The site on this Bifidobacterium GntR family transcriptional regulator poses a problem of mixed chemistry. Its helices and loops expose nonpolar side chains alongside several glutamates and an arginine, so a binder has to cover a greasy surface while accommodating charges of both signs. The binder here is a 116-residue nanobody. All structures and binding effects are computed estimates that only experiments could confirm.

Target sequence: MAIEIPDGRPVFVKVADRLAEAIAEGLVADGERIPSTTEISTAYQINPATVLKGMNLLVDRGLLEKRRGLGMFVTAGAGRSVRERRRSELLNGRFQDLVEEAKSLDVSREDLDAIIERVYQ

Starting nanobody: QVQLVESGGGLVQPGGRLRLSCAASGFTLMDYSMQWYRQSPGTERELVAAIKGFTGKTDYGDSVKGRFTISRDNAKTTVYLEMNSLKPEDTATYYCSAKRGSSDYWGRGTQVTVSS

Predicted complex (target, then binder):
């Protein structure tokens, strides 16, 4: 996703966000083990210590749990929790901002409805 | 831009082996579930093998279990299908696909022909 794109945030925060997104999208299910620090480091070309720091953010948020000798696992309810939070942030933030911008450019409601209909077909 | 390019197809005798490659560009493999499908003329496209991007868990169609192996190399952004003990009924065009959420990408396919 967007880990490689510079945006001023620390890399371990971007790792945490990417992992949370993977959980929300169902790439790894509740109760499943996430890939090792080494596998993630290799796949995204990120220092393993930075990957671990990002994982630990998700442990602190209750989305991952360490199982001694077995690795890091997605907690029960994590997928739903992340999806609900992202849905709320979209509907109550980013989408509202985009609609306000469209209104300021005199984009009609009819034009917006047409776009929505095209996407949902 | 996402691209999937299959290679490694060809003509092989029954009992032979082939290795198909799917070179991916424009995305990180771990972000996608990757699949191999095949289709013979007059038939519906059939799932052959899948590998989940994040977990690496694999799944296989019943007709190929024990004979085919899907694998990947995240560093090279390449997915493989190792085909052993090939049979005439394995003759088909083999397609690589990548799926994430509502996104569904396909390659052009590579032909595998198994005949004596």
């Amino acid at each position: 996703m967007a880990i490689e794109i510079p945006d001023g945030r620390p890399v371990f925060v971007k790792v945490a966000d990417r992992l949370a997104e993977a959980i929300a999208e169902g790439l790894v299910a509740d109760g499943e083990r996430i890939p090792s620090t080494t596998e993630i480091s290799t796949a995204y070309q990120i220092n393993p210590a930075t990957v671990l720091k990002g994982m630990n953010l998700l442990v602190d948020r209750g989305l991952l749990e360490k199982r001694r000798g077995l690795g890091m696992f997605v907690t029960a309810g994590a997928g739903r929790s992340v999806r609900e939070r992202r849905r709320s942030e979209l509907l109550n933030g980013r989408f509202q901002d985009l609609v306000e911008e469209a209104k300021s450019l005199d984009v009609s409601r009819e034009d917006l409805d047409a776009i929505i209909e095209r996407v949902y077909q | 831009q996402v691209q999937l390019v299959e290679s490694g197809g060809g003509l092989v005798q029954p009992g032979g082996r082939l290795r198909l490659s799917c070179a991916a560009s424009g995305f990180t493999l771990m972000d996608y579930s990757m699949q191999w499908y095949r289709q013979s003329p007059g038939t519906e496209r059939e799932l052959v093998a899948a590998i989940k991007g994040f977990t690496g868990k694999t799944d296989y169609g019943d007709s190929v279990k024990g004979r085919f192996t899907i694998s990947r190399d995240n560093a090279k952004t390449t997915v493989y299908l190792e085909m052993n003990s090939l049979k005439p009924e394995d003759t088909a065009t083999y397609y690589c696909s990548a799926k994430r959420g509502s996104s569904d990408y396909w390659g052009r396919g590579t032909q595998v022909t198994v005949s004596s």

Numbering is sequential along each chain, without an antibody scheme, and residues belong to the binder unless marked as the target's.

In the starting model, CDR1 places T28 against target A43 and Y44, and M30 across target P35, E39, I40, A43 and Y44. D31 forms a salt bridge with target R18 and a hydrogen bond to target Y44. In CDR2, F54 covers target L19, A22, L27, V28 and P35, T55 touches target V28, and K57 pairs with target E32. Framework N74 rests on target A43, while R100 in CDR3 reaches target E21 and E25. Each candidate is built on and compared with the baseline, the best design so far.

## Candidate 1: M30→I and R100→K

M30→I with R100→K is predicted to impair binding. Isoleucine puts a shorter, branched chain where methionine spans a broad patch, and lysine keeps the charge facing target E21 and E25 but offers fewer hydrogen bond donors. Either could matter, but the model gives no reliable pose in which to check.

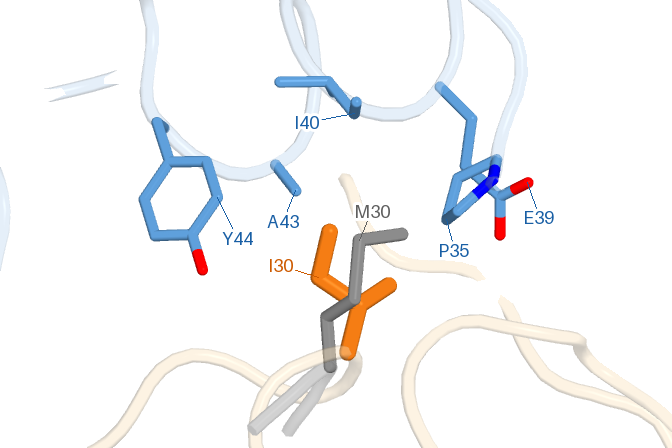
M30→I is shown near target P35, I40, A43 and Y44, with the old side chain gray, the new one orange and target residues blue. Dashes in these pictures mark polar contacts in a single prediction; the text counts only contacts that most of the models share.

## Candidate 2: T28→N and T55→E

With T28→N and T55→E, the nanobody is predicted to bind much more weakly. Both threonines make packing contacts, and both replacements are more polar. E55 might also be repelled by target E32, although the candidate's placement is too uncertain to confirm this.

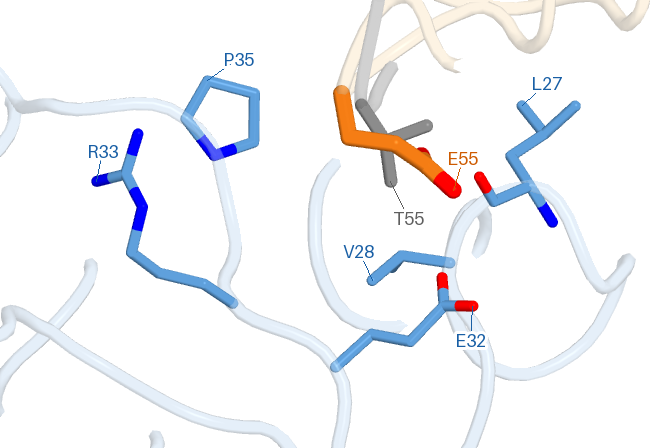
T55→E is shown with target L27, V28, E32, R33 and P35.

## Candidate 3: R100→Y

The predicted effect of R100→Y is negative. Tyrosine removes a like charge near target R18, but cannot form the salt bridges to target E21 and E25. No dependable pose emerges, yet the result suggests that the attraction outweighs the repulsion.

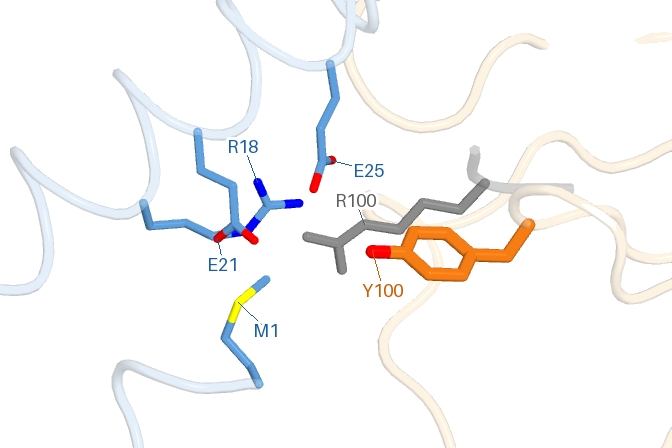
R100→Y appears beside target R18, E21 and E25.

## Candidate 4: M30→W and F54→R

M30→W plus F54→R is predicted to bind far worse. Arginine brings a charge to the nonpolar patch around target L19 and L27, where shedding its water would be costly, and tryptophan may be too bulky at position 30. Without a trustworthy pose, both explanations remain inferences.

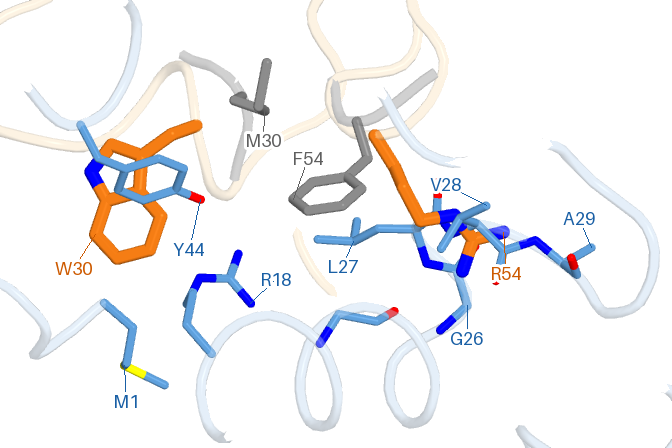
M30→W and F54→R are laid onto the baseline pose, near target R18, A22, L27, V28 and Y44.

## Candidate 5: T28→I and F54→W

T28→I with F54→W is predicted to improve binding. I28 keeps the contacts with target A43 and Y44 and adds target M1. W54 covers the same residues as phenylalanine and extends to target I34, while M30 loses target E39. Larger hydrophobic side chains plausibly bury more surface, though neither substitution can be credited alone. Both enter the baseline.

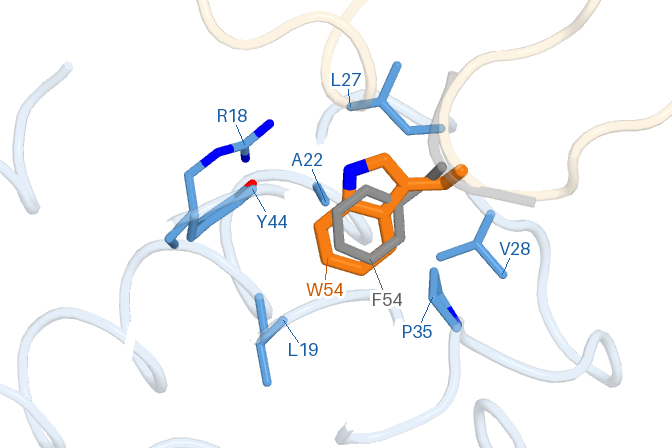
F54→W is shown among target L19, A22, L27, V28 and P35.

## Candidate 6: G53→P and G101→K

The candidate carrying G53→P and G101→K is predicted to bind more tightly. Neither glycine has a steady partner, whereas P53 rests on target L27 and K101 forms salt bridges with target E21 and E25. W54 gives up target I34. The gain could come from the new packing, the added charge or stiffer loops, and both substitutions are carried forward.

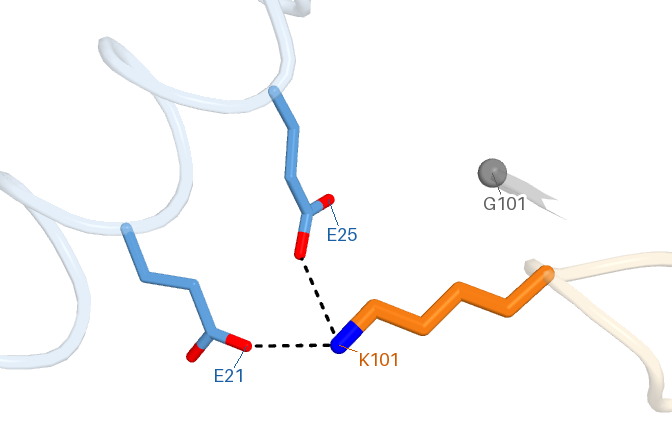
G101→K appears with target E21 and E25.

## Candidate 7: M30→F

M30→F has a positive predicted effect. The ring meets the same target residues as methionine: P35, I40, A43 and Y44. Around it, D31 gains packing against target Y44, and W54 gains a contact with target R18 and a hydrogen bond to target Y44. A rigid, flat side chain may fill this patch better and help seat its neighbours. F30 joins the baseline.

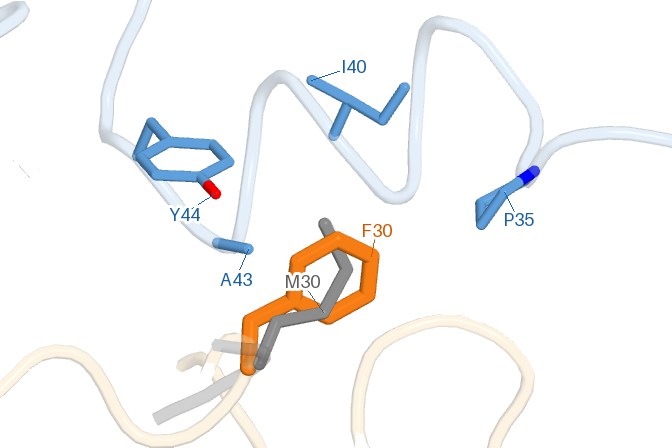
M30→F is shown against target P35, I40, A43 and Y44.

## Candidate 8: T55→R and S103→R

T55→R and S103→R leave predicted binding about the same. T55 only grazes the target in this baseline, while R55 pairs with target E32, and R100 gains a bridge to target E21. Position 103 in CDR3 makes no steady contact either way. Lost packing may offset the new bridges, as F30 leaves target I40 and W54 stops packing against target R18 and Y44. Neither substitution is kept.

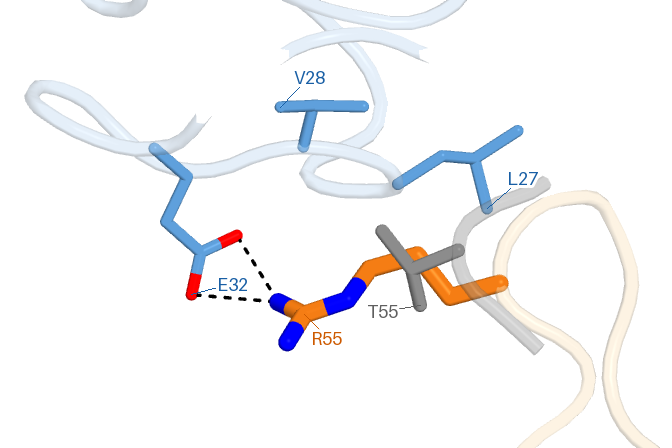
T55→R appears near target L27, V28 and E32.

## Candidate 9: I28→W and F30→L

Together, I28→W and F30→L are predicted to impair binding severely. W28 stays on target Y44 and adds target A2, but L30 loses target P35 and I40. W54 picks up target I34 while losing target R18 and Y44, including the hydrogen bond. Poorer filling at position 30 is a likely cause, though W28 may contribute.

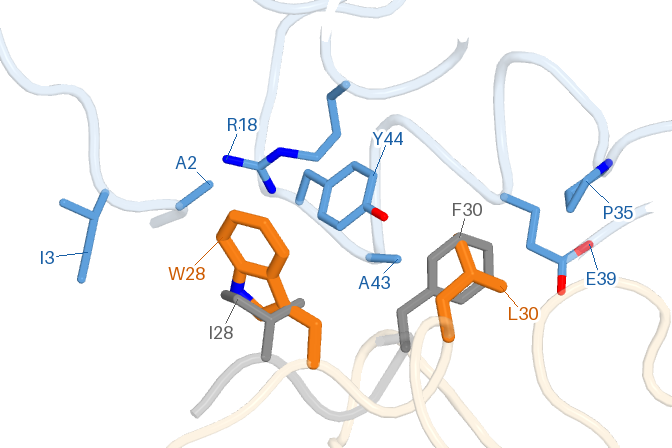
I28→W and F30→L are shown with target A2, R18, P35, A43 and Y44.

## Candidate 10: I28→F and F30→M

I28→F combined with F30→M is predicted to bind worse. F28 adds target E4, M30 touches the same residues as F30, and T55 gains target V28. These contacts do not explain the decline, but it agrees with the preference for phenylalanine over methionine in candidate 7.

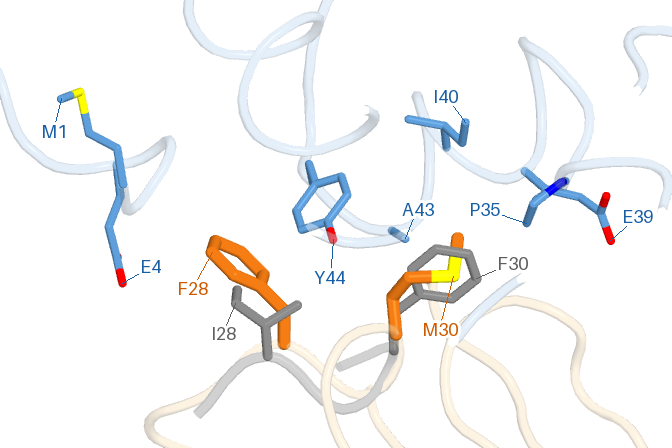
I28→F and F30→M appear with target E4, P35, I40, A43 and Y44.

## Candidate 11: L29→I and T55→Q

The predicted effect of L29→I with T55→Q is neutral. Position 29 in CDR1 has no steady target contact before or after. Q55 donates a hydrogen bond to the backbone of target R33, but K57 loses its bridge to target E32, and packing is lost between F30 and target I40 and between W54 and target Y44. The changes may roughly cancel, and the baseline stands.

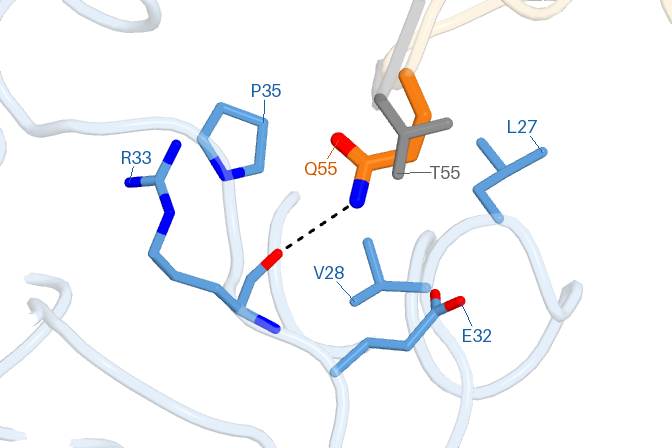
T55→Q is shown near target L27, V28, E32, R33 and P35.

## Candidate 12: F30→W and P53→I

With F30→W and P53→I, the design is predicted to bind far more weakly. The model cannot place it with confidence. Tryptophan may overfill the space between target P35 and Y44, while isoleucine adds bulk beside target L27 and removes proline's restraint on CDR2.

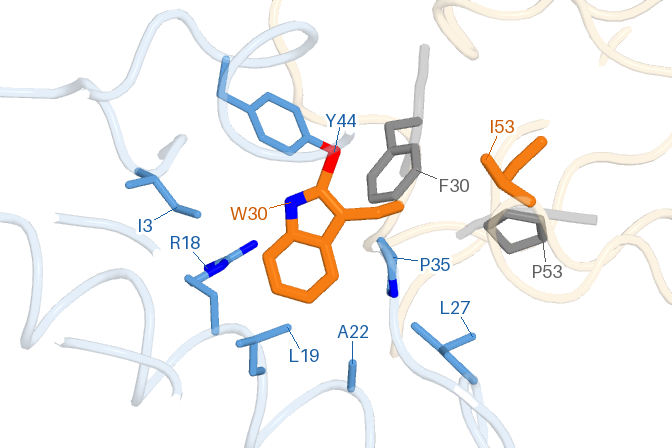
F30→W and P53→I appear among target R18, L19, A22, L27, P35 and Y44.

## Candidate 13: F30→L and T55→S

F30→L with T55→S has a strongly negative predicted effect. L30 retains target P35 and A43 but loses target I40 and Y44, and S55 remains as peripheral as threonine. I28 gains target A43, and W54 again trades target R18 and Y44 for I34. That shift occurs in both leucine candidates, suggesting that position 30 influences how W54 sits.

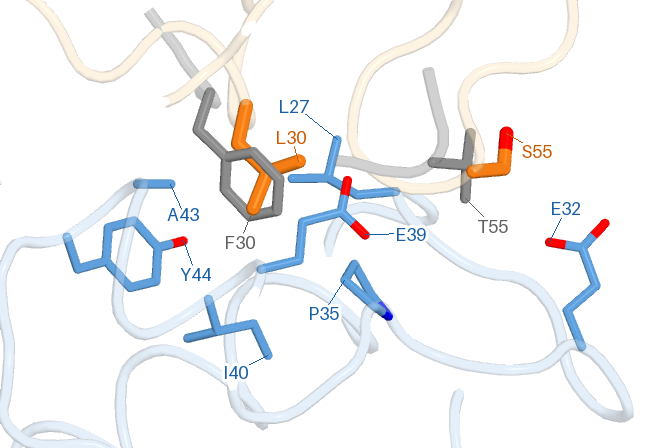
F30→L and T55→S are shown with target L27, E32, P35, I40, A43 and Y44.

## Candidate 14: D31→S

D31→S alone is predicted to impair binding greatly. Aspartate pairs with target R18 while packing against and hydrogen bonding to target Y44. Serine is shorter and uncharged, and the candidate has no reliable pose. The carboxylate therefore appears to be an anchor for CDR1.

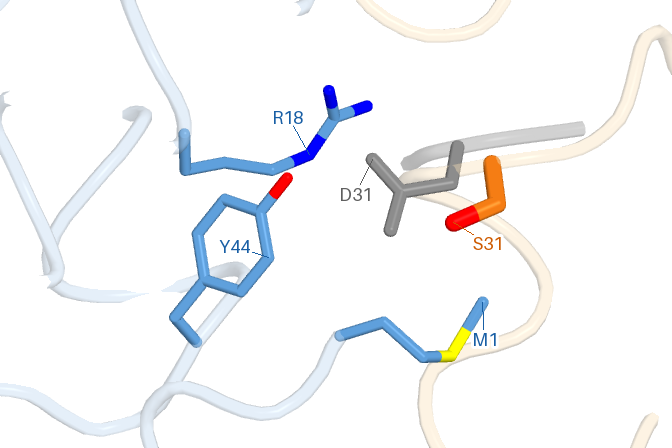
D31→S is laid onto the baseline pose beside target M1, R18 and Y44.

## Candidate 15: F30→I

The F30→I candidate is predicted to bind more weakly. Isoleucine keeps target P35, A43 and Y44 but misses target I40, and W54 loses its hydrogen bond to target Y44. T55 gains target V28, evidently without making up the difference. Shape and reach seem to matter at position 30 as well as hydrophobicity.

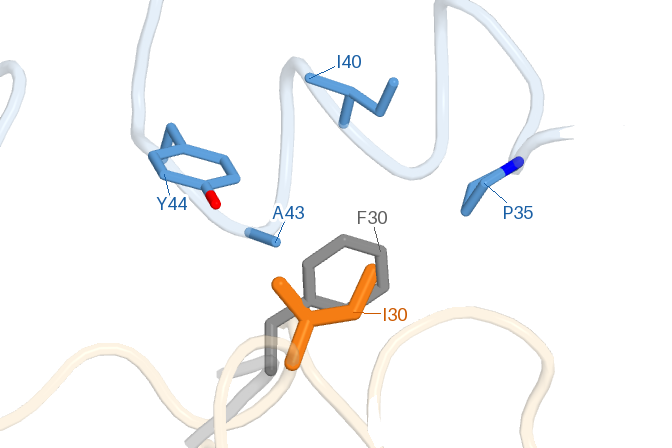
F30→I appears against target P35, I40, A43 and Y44.

## Candidate 16: I28→M and F30→I

I28→M plus F30→I is predicted to bind much worse. M28 touches target Y44 as isoleucine does, and T55 gains target V28, but I30 now misses both target P35 and I40. The decline exceeds that of F30→I alone, so flexible methionine may support CDR1 less well in this setting.

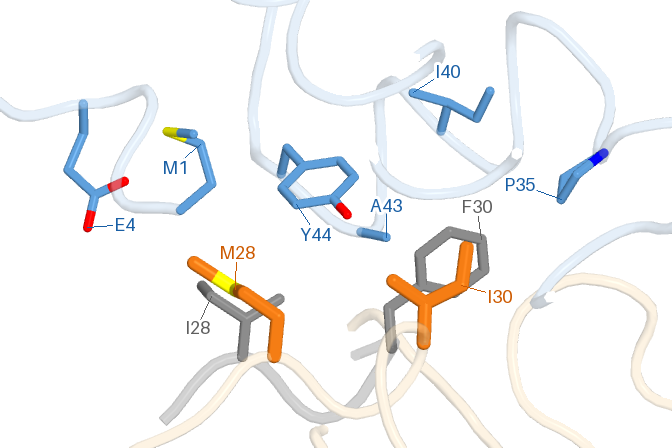
I28→M and F30→I are shown near target E4, P35, I40, A43 and Y44.

## Candidate 17: K99→R

K99→R is predicted to make little difference to binding. Neither side chain at this CDR3 position engages the target steadily, and the charge is conserved. The baseline keeps lysine.

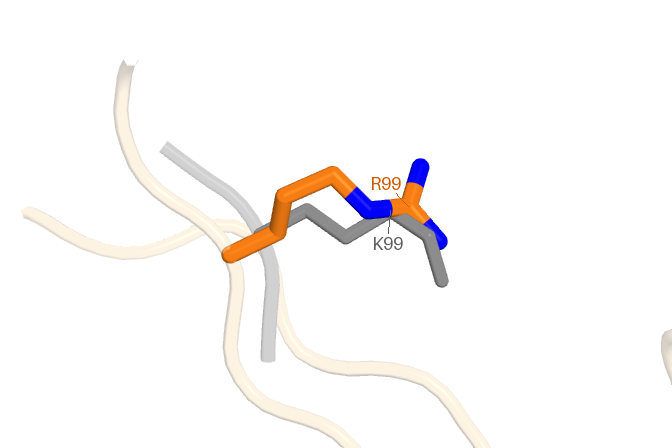
K99→R is shown with no target residue close enough to draw.

## Candidate 18: F30→N and T55→N

F30→N and T55→N are predicted to weaken binding sharply. A small polar amide replaces the ring that covers target P35, I40, A43 and Y44. This seems more costly than altering the lightly engaged T55, but the substitutions come together and yield no convincing pose.

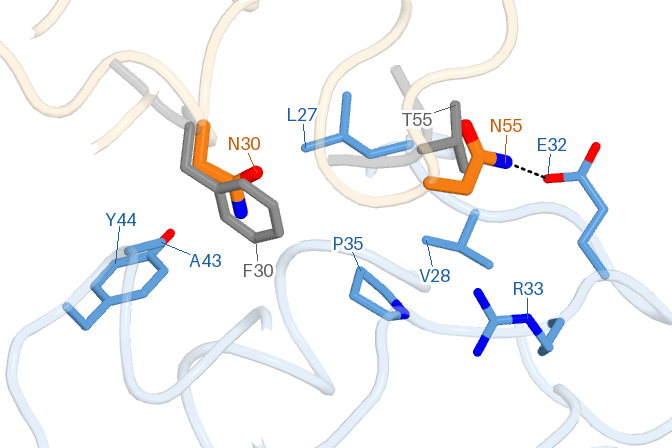
F30→N and T55→N appear with target L27, V28, E32, P35, A43 and Y44.

## Candidate 19: L29→I

L29→I leaves predicted binding essentially unchanged and is not adopted. Neither isomer makes a steady target contact. Read alongside candidate 11, this suggests that T55→Q is also close to neutral.

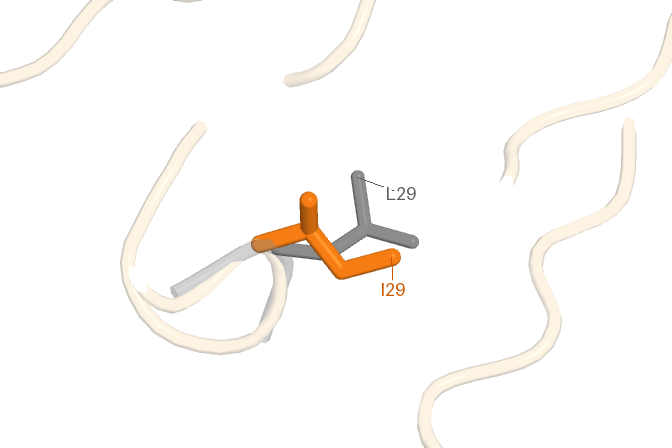
L29→I is shown without any target residue in drawing range.

## The resulting design and what the site favors

The best design is candidate 7, which carries T28→I, M30→F, G53→P, F54→W and G101→K. It is predicted to bind far better than the starting nanobody, with moderate confidence in the modelled interface.

Final nanobody: QVQLVESGGGLVQPGGRLRLSCAASGFILFDYSMQWYRQSPGTERELVAAIKPWTGKTDYGDSVKGRFTISRDNAKTTVYLEMNSLKPEDTATYYCSAKRKSSDYWGRGTQVTVSS

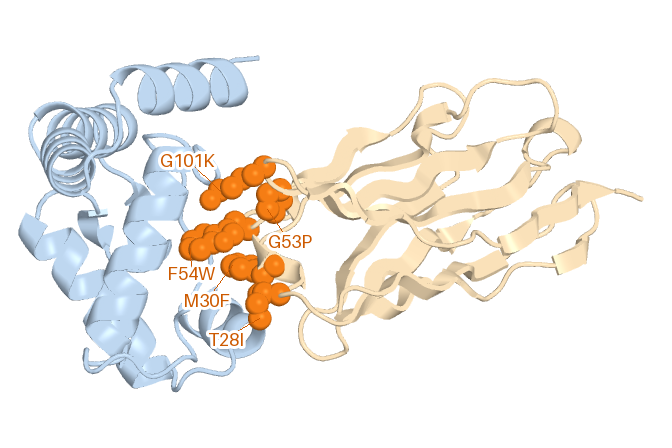
The whole complex shows the target in pale blue and the binder in pale orange, with side chains that differ from the start as orange spheres.

The predictions favor an aromatic core built around target Y44. Phenylalanine is the best residue tried at position 30, where it covers target P35, I40, A43 and Y44. Tryptophan at 54 spans the adjoining patch at target L19, A22 and L27, with isoleucine at 28 and proline at 53 on the flanks, although these three are supported only by paired substitutions.

Around that core, the predictions favor complementary charges: aspartate at 31 for target R18, and basic residues at 100 and 101 for target E21 and E25. The evidence is direct for D31 and R100, while K101 shares its gain with P53. Position 55 tolerates arginine or glutamine without evident benefit, and the substitutions tried at 29, 99 and 103 change little.

The clearest things to avoid are removing the charge at 31 or 100 and replacing F30 with an aliphatic side chain. Pairs that include tryptophan or asparagine at 30, arginine at 54 or glutamate at 55 are also predicted to bind much worse.